Biochemist: The target is a cytoplasmic protein from Xanthomonadales: MTQVQTRMSRTSELSFNRQALASSQIAVCVYCLKEFQPSRITEWVDEGSGGETALCPFCDIDAVAGFNGEVDSAWVADEHRKQLEYK

The starting nanobody, numbered sequentially along its chain, is: EVQLVESGGGLVQTGGSLRLSCTASGSISSLRRMGWYRQVPGTQYELVAGIDDYGTIGYEDSVKGRFTISRDNAKNTLYLQMNSLKPEDTGMYYCAGRKMGARTSSWGQGTQVTVSS

Backbone model:
Amino acid sequence: MTQVQTRMSRTSELSFNRQALASSQIAVCVYCLKEFQPSRITEWVDEGSGGETALCPFCDIDAVAGFNGEVDSAWVADEHRKQLEYK
Amino acid sequence: EVQLVESGGGLVQTGGSLRLSCTASGSISSLRRMGWYRQVPGTQYELVAGIDDYGTIGYEDSVKGRFTISRDNAKNTLYLQMNSLKPEDTGMYYCAGRKMGARTSSWGQGTQVTVSS
């Protein structure tokens, strides 16, 4: 066990994240940078066998990550930059 | 539109190994998410292993420790290394991939894997 409290409370990856997002306090789209409650997610890509990936309810991009507690703004900014390079 | 073509299927004995390959008509770096799926006739498609463009990997529980998904952008190929094969792994295996924001995937035609006891 690393730290008693981690300031990087990311709960999910950008894919296969329905279960993790369902138990997260906040969702962040790293493409459009909006933060929102996970309950706002209404569309999911069905990856099969219970694996599902969130689409951002605002920009429709599959770039949603979950967090508990403080959002790691440095990680979000880095991921945002990567999304802008994606074709 | 991306076209995907699978290869590497075949007949093997229980305990054997196979490596499946999936080659794309366009660059696989344009695909946010790729995966291997399998189907026994009369059943639903099952995600066997998935990988995204950040290297996040997920496996179905029944294949963990036996199967390895990997992606080689330089060779424009997605792989599935299947070790310790069991008769239950028999099925048609499909490569699928989707672009960022797409709600549906492009699918290959499939390659048959048959594991005999």
């Amino acid at each position: 066990m690393t730290q008693v409290q981690t300031r990087m409370s990311r709960t999910s990856e950008l894919s296969f994240n329905r279960q993790a997002l369902a138990s997260s306090q906040i969702a962040v789209c790293v493409y459009c940078l909006k933060e929102f409650q996970p309950s706002r997610i209404t569309e999911w890509v069905d990856e099969g066998s219970g694996g599902e990936t969130a689409l951002c309810p605002f920009c429709d991009i599959d770039a949603v990550a979950g967090f508990n507690g403080e959002v790691d703004s440095a990680w979000v900014a880095d991921e945002h930059r990567k999304q802008l390079e994606y074709k | 539109e991306v076209q995907l073509v699978e290869s590497g299927g075949g007949l093997v004995q229980t305990g054997g190994s196979l490596r499946l390959s999936c080659t794309a008509s366009g660059s696989i770096s344009s695909l946010r998410r790729m995966g291997w799926y399998r189907q026994v006739p009369g059943t639903q498609y099952e995600l066997v292993a998935g990988i995204d463009d950040y290297g996040t990997i997920g496996y179905e529980d029944s294949v963990k420790g036996r199967f390895t998904i990997s992606r080689d952008n330089a060779k424009n190929t997605l792989y599935l290394q299947m070790n310790s094969l069991k008769p239950e792994d028999t099925g048609m295996y499909y490569c699928a991939g989707r672009k960022m924001g797409a709600r549906t995937s492009s699918w290959g035609q499939g390659t048959q894997v048959t594991v005999s006891s």

Structural biologist: None of these binders has been made or tested, so all structures and binding effects are predictions.

Biochemist: Would the R33L variant outcompete the starting design for the target?

Structural biologist: Yes, it is predicted to win by a wide margin. The starting nanobody has no reliable binding position, whereas Leu33, in CDR1, packs against target Phe16 and Glu47. A compact hydrophobic side chain probably suits that aromatic ring. This design becomes the current lead.

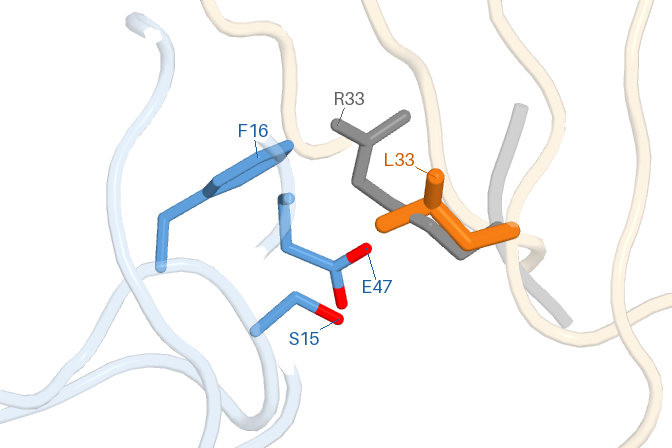
R33L beside target Ser15, Phe16 and Glu47, with the old side chain gray, the new one orange and target residues blue. Throughout, dashed lines are the polar contacts of just the one model drawn; a bond that most other predictions lack is treated as absent in the text.

Biochemist: Does Y54N make the nanobody bind better?

Structural biologist: Yes, predicted binding goes up. In CDR2, Tyr54 rests against target Leu14, Lys82 and Gln83 and hydrogen-bonds to Gln83. Asn54 trades those contacts for a hydrogen bond to target Glu79, while binder Asp53 gains packing against target Tyr86. The smaller residue may let the loop settle better. We carry it forward.

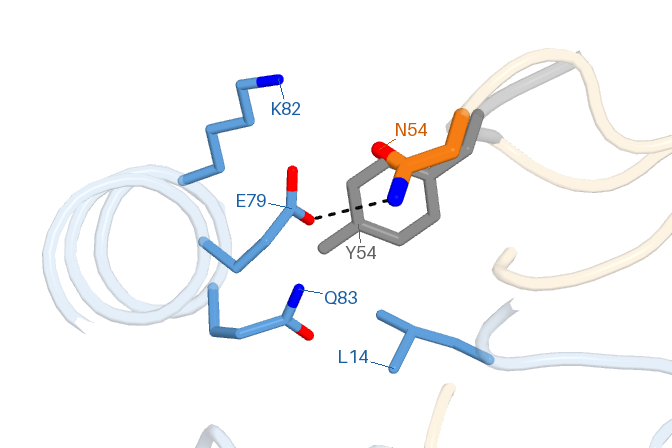
Y54N with target Leu14, Glu79, Lys82 and Gln83.

Biochemist: Is complex formation favoured or disfavoured by G101R?

Structural biologist: Strongly disfavoured, in the prediction. Gly101 in CDR3 hydrogen-bonds through its backbone to target Asp62, and with arginine no dependable complex emerges. Despite the acidic surroundings, the loop may need glycine's small size or flexibility, so Gly101 stays.

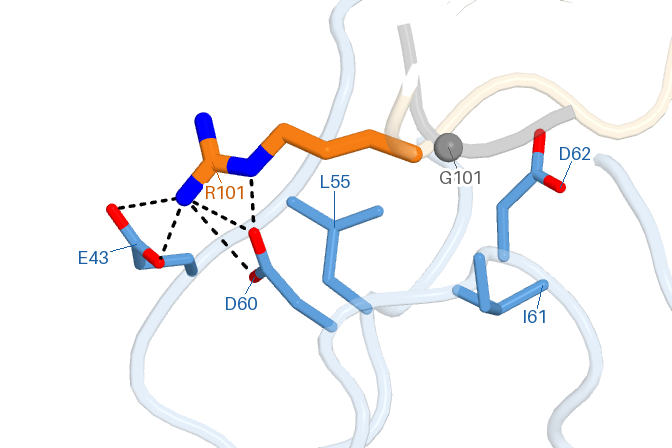
G101R with target Glu43, Leu55, Asp60, Ile61 and Asp62.

Biochemist: Would D53Y help or hurt the interaction?

Structural biologist: It is expected to hurt badly. Asp53 in CDR2 lies against target Tyr86. Tyrosine preserves that contact, reaches target Leu14 and hydrogen-bonds to target Glu79 and Gln83. Those added contacts don't explain the loss, and we keep aspartate.

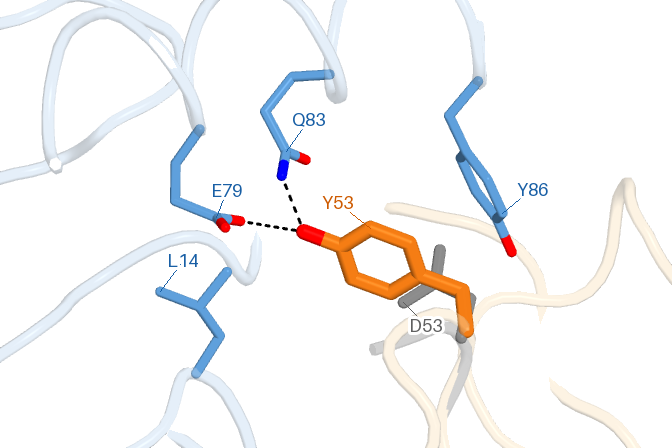
D53Y with target Leu14, Glu79, Gln83 and Tyr86.

Biochemist: Would a T56V design outcompete the current lead?

Structural biologist: No, it is predicted to lose. Either residue at this CDR2 position packs against target Glu13, but with valine, binder Asp53 loses its packing against target Tyr86. The two side chains are similar in shape, so threonine's hydroxyl may help position the loop. Thr56 stays.

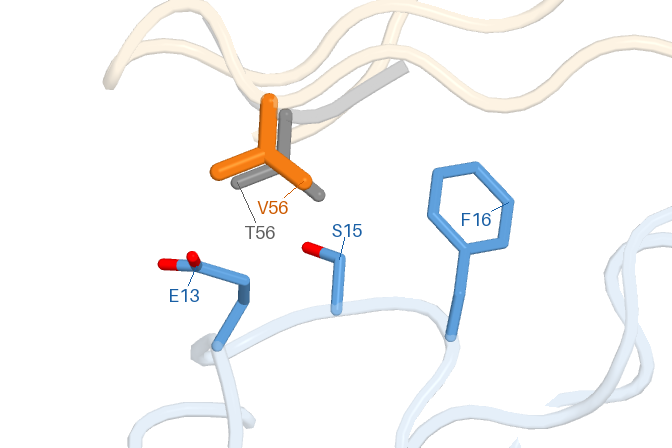
T56V with target Glu13, Ser15 and Phe16.

Biochemist: Does L31V improve binding?

Structural biologist: No, modelled binding is much worse. Leu31 in CDR1 only grazes target Tyr86, and valine makes no consistent contact. That seems too little to explain the drop. Leucine, which we retain, may instead support the loop's shape.

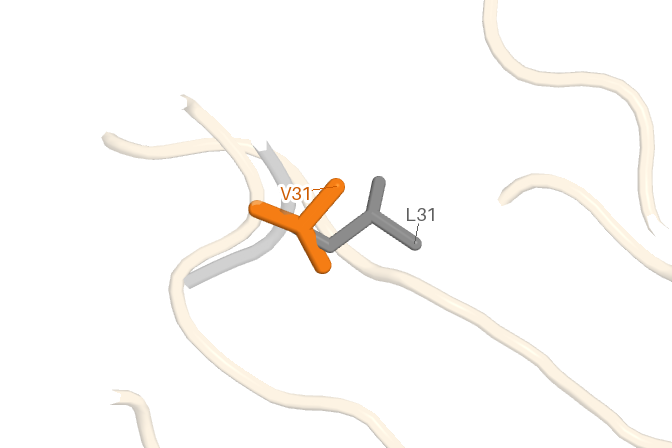
L31V, with no target residue near enough to draw.

Biochemist: Does S29D favour or disfavour the complex?

Structural biologist: Neither; predicted formation is essentially unaffected. Ser29 in CDR1 brushes target Tyr86, while aspartate brushes target Lys87, and binder Asp53 loses its packing against target Tyr86. Position 29 looks peripheral, and the change isn't adopted.

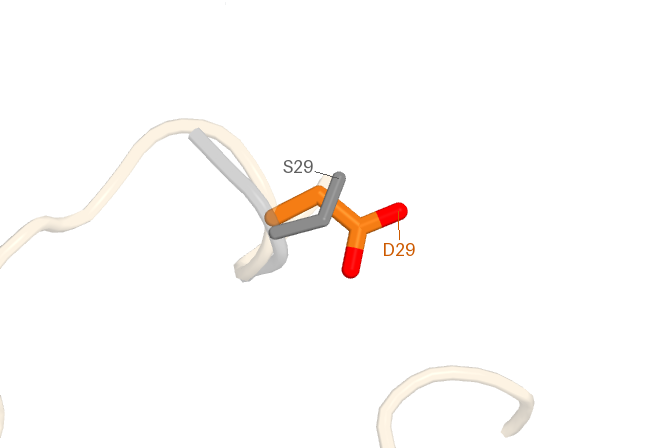
S29D, with no target residue within drawing range.

Biochemist: Would R98K help or hurt?

Structural biologist: Hurt, and severely, according to the prediction. Arg98 in CDR3 lies against target Val45 and forms salt bridges with target Glu47 and Asp62. The lysine design has no well-defined placement. Positive charge alone seems insufficient, probably because arginine's broad guanidinium group can span both carboxylates in a way that lysine's single amine cannot. Arg98 remains.

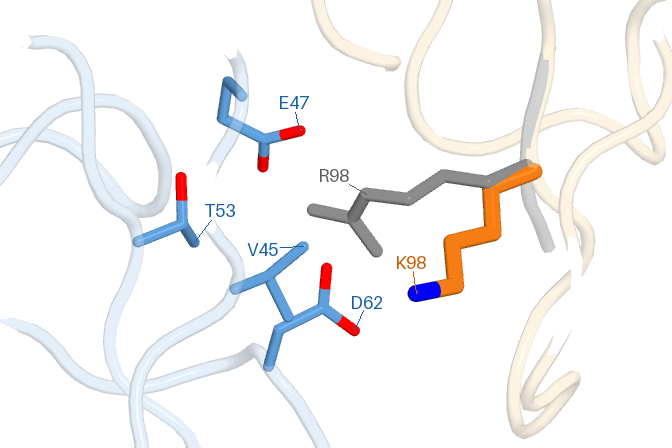
R98K laid onto the earlier design's pose, with target Val45, Glu47, Thr53 and Asp62.

Biochemist: Would the R32G variant beat the current lead to the target?

Structural biologist: No, it is expected to lose heavily. Arg32 in CDR1 packs against target Asp62, forms a salt bridge with it, and hydrogen-bonds to both its backbone and target Gln83. Glycine removes the whole side chain, and the nanobody's position becomes uncertain. Arg32 looks like an anchor, and we keep it.

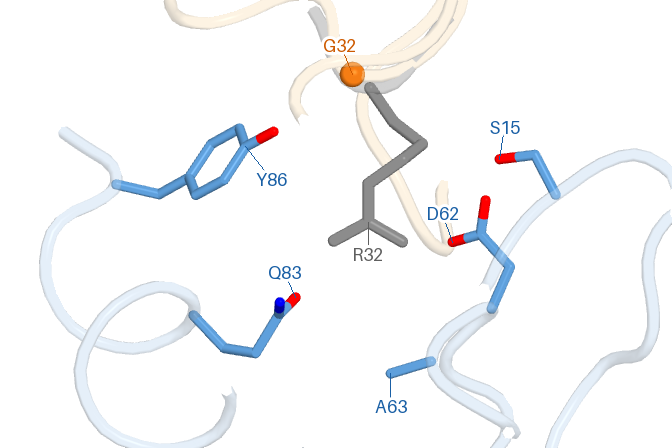
R32G laid onto the earlier design's pose, with target Ser15, Asp62, Ala63, Gln83 and Tyr86.

Biochemist: Does A102F make it bind better?

Structural biologist: No, computed binding falls sharply. Ala102 in CDR3 just skims target Val45, and phenylalanine leaves no convincing bound arrangement. A bulky ring might disturb the loop that carries Arg98 and Gly101. Alanine stays.

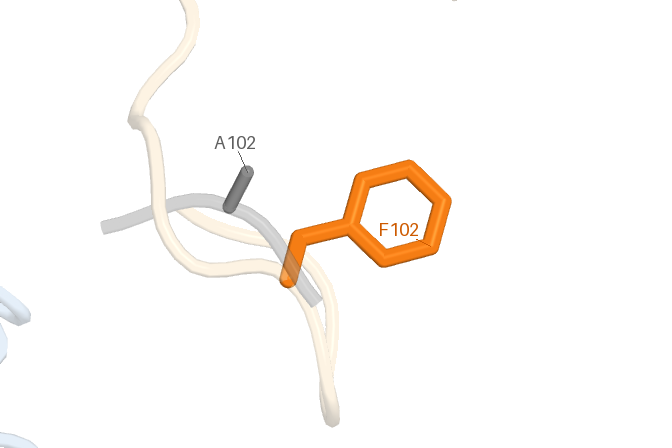
A102F, with no target residue close enough to show.

Biochemist: Is complex formation favoured or disfavoured by S30D?

Structural biologist: Neither, as modelled. Serine and aspartate at this CDR1 position both make only glancing contact with target Tyr86, so the added charge seems to have little to act on. The current lead stands.

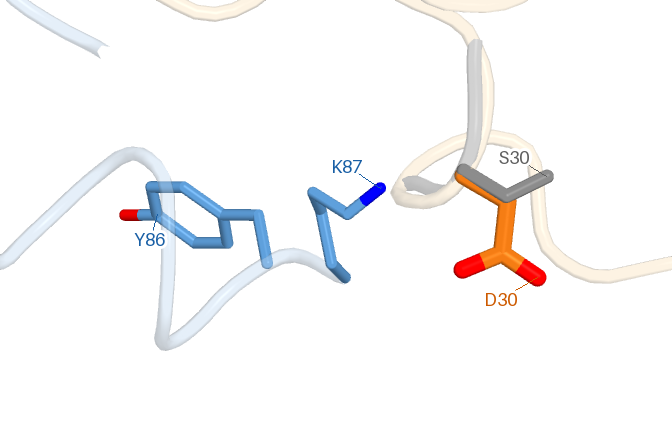
S30D with target Tyr86 and Lys87.

Biochemist: Would G58L help or hurt the interaction?

Structural biologist: It is predicted to help greatly. Gly58 in CDR2 hardly reaches target Phe16, whereas leucine packs against it. Binder Leu33 already meets that residue, so together the leucines probably shield more of its ring from water. This change joins R33L and Y54N in the current lead.

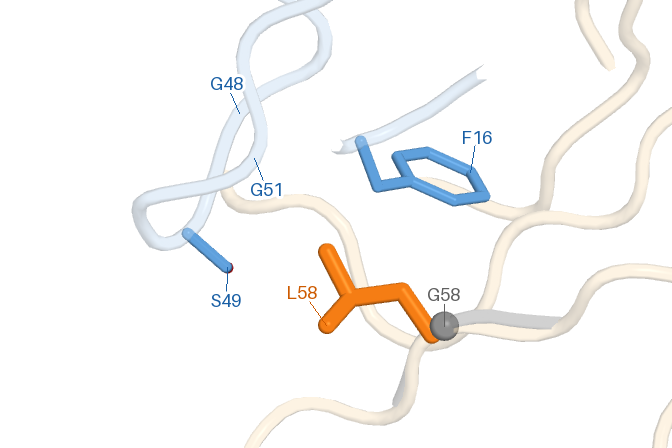
G58L with target Phe16, Gly48, Ser49 and Gly51.

Biochemist: Would the reversion L33R outcompete that design?

Structural biologist: No, the prediction has it losing. With Asn54 and Leu58 present, Arg33 does take up a defined position, packing against target Phe16 and Glu47 as leucine does and adding a salt bridge to that glutamate. The bridge may not repay the cost of partly burying a charge beside the ring. Leu33 stays.

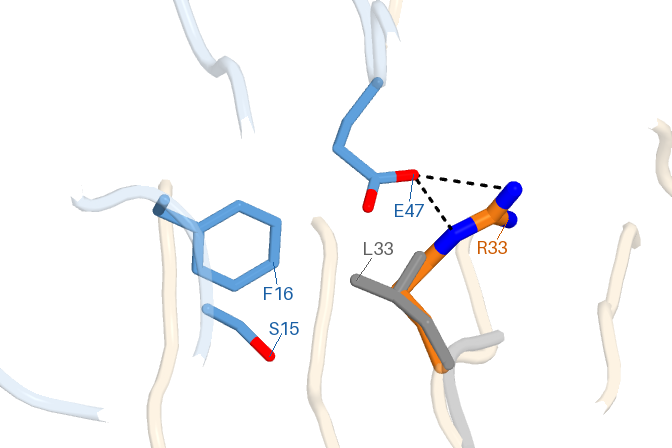
L33R with target Ser15, Phe16 and Glu47.

Biochemist: Does D52T improve binding?

Structural biologist: No, predicted binding is far weaker. Asp52 in CDR2 sits against target Ser15 and hydrogen-bonds to it, while threonine merely grazes target Ser15 and Phe16. Elsewhere, binder Asn54 loses its bond to target Glu79, binder Leu47 shifts from target Glu47 and Gly48 to target Phe16 and Gly50, and binder Leu58 also meets target Gly50. This suggests that Asp52 helps align the wider interface, and we retain it.

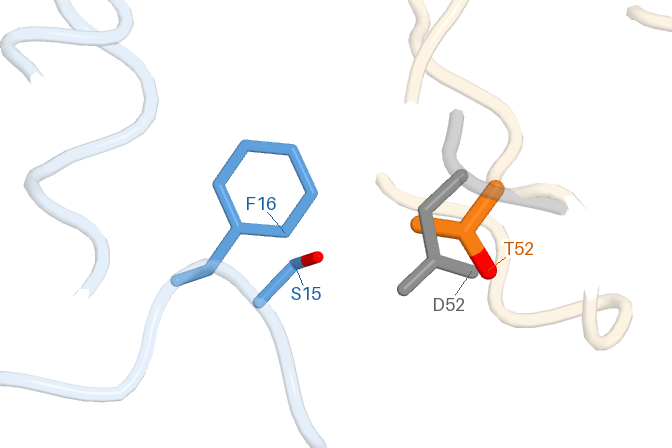
D52T with target Ser15 and Phe16.

Biochemist: Does D52P favour or disfavour the complex?

Structural biologist: It is predicted to disfavour it strongly. Proline's side chain cannot replace aspartate's hydrogen bond to target Ser15, and this design finds no reliable fit. Both replacements point to a need for that bond, though proline may also distort the loop. Asp52 stays.

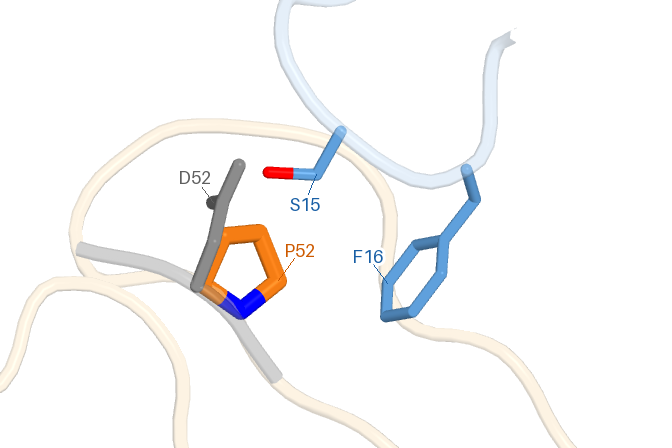
D52P laid onto the earlier design's pose, with target Ser15 and Phe16.

Biochemist: Would G50D in the binder help or hurt?

Structural biologist: The expectation is that it hurts a great deal. This CDR2 glycine lightly touches target Phe16, and with aspartate the binding position is unresolved. Aspartate may crowd the ring and bring negative charge too near target Glu47. We keep glycine.

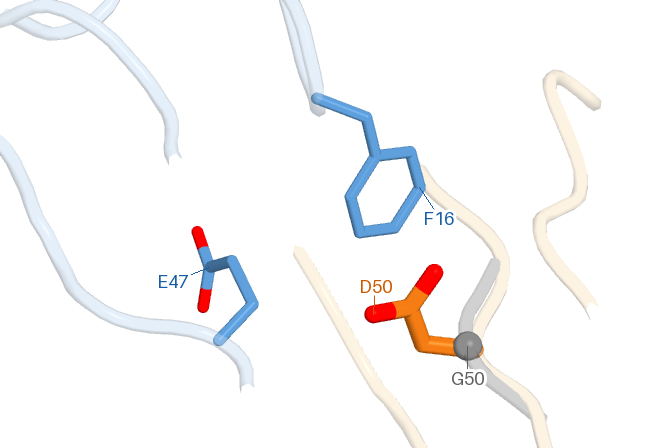
G50D laid onto the earlier design's pose, with target Phe16 and Glu47.

Biochemist: Would an I57V design outcompete the current lead?

Structural biologist: Plausibly not; they are predicted to be evenly matched. Both residues at this CDR2 position only skim target Phe16, so isoleucine's extra carbon appears to contribute little. The change isn't carried forward.

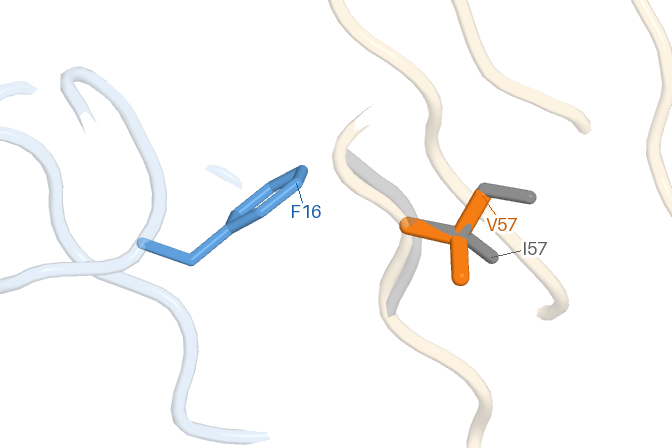
I57V with target Phe16.

Biochemist: Does M100F make the nanobody bind better?

Structural biologist: No, modelled binding is worse. Met100 in CDR3 nestles against target Tyr31, Ile61 and Tyr86, but phenylalanine keeps only the Tyr86 contact. A flexible chain probably follows this hydrophobic surface better than a rigid ring can. Methionine remains.

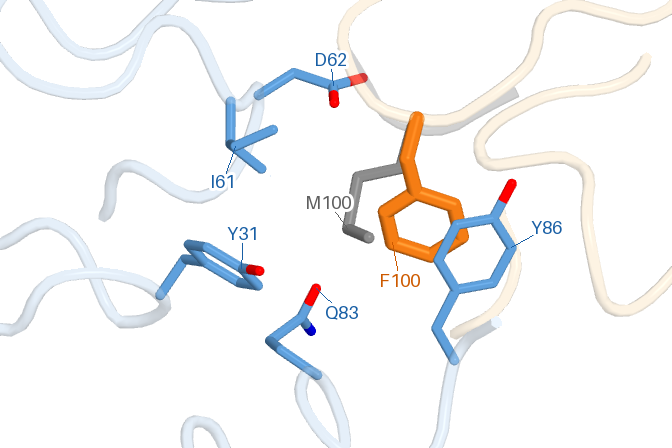
M100F with target Tyr31, Ile61, Asp62, Gln83 and Tyr86.

Biochemist: With Leu58 now present, is complex formation favoured or disfavoured by S30D?

Structural biologist: Neither; the prediction is again about level. Both binder residues still only brush target Tyr86, consistent with a position at the rim of the interface. Ser30 stays.

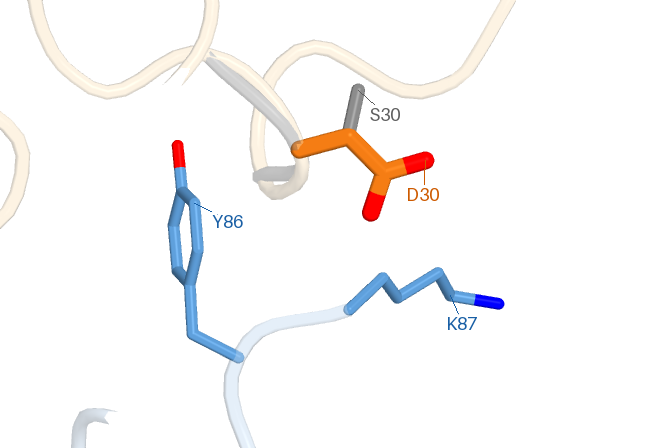
S30D beside target Tyr86 and Lys87.

Biochemist: Which design comes out best overall?

Structural biologist: The one carrying R33L, Y54N and G58L, which has a confidently modelled interface and is predicted to bind far better than the start: EVQLVESGGGLVQTGGSLRLSCTASGSISSLRLMGWYRQVPGTQYELVAGIDDNGTILYEDSVKGRFTISRDNAKNTLYLQMNSLKPEDTGMYYCAGRKMGARTSSWGQGTQVTVSS

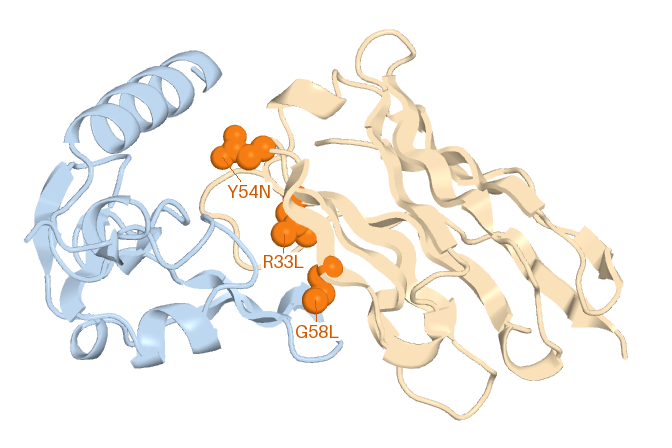
The whole final complex, with the target pale blue, the binder pale orange and side chains that differ from the start as orange spheres.

Biochemist: What does this target want from a binder?

Structural biologist: The predictions favour hydrophobic packing around target Phe16, supplied by leucines at binder positions 33 and 58, and a flexible methionine at 100 against target Tyr31, Ile61 and Tyr86. They favour arginines at binder positions 32 and 98, both engaging target Asp62, with Arg98 also reaching target Glu47. In CDR2 they prefer small polar residues: Asp52 for target Ser15, Asp53 for target Tyr86, Asn54 for target Glu79 and Thr56 beside target Glu13.

Binder Arg103 also forms salt bridges with target Glu43 and Asp60, and framework residues Tyr37, Leu47 and Glu60 meet the target's Glu47 to Ser49 stretch, though no change tests their importance.

Binder positions 29, 30 and 57 tolerate the changes tried, without gain. The predictions argue against bulk or charge in place of binder Gly50 and Gly101, a large ring at 102, and shortening Leu31, even though some of these hardly meet the target. They also caution against assuming that lysine can stand in for arginine, or that extra contacts, like those of tyrosine at 53, mean stronger predicted binding.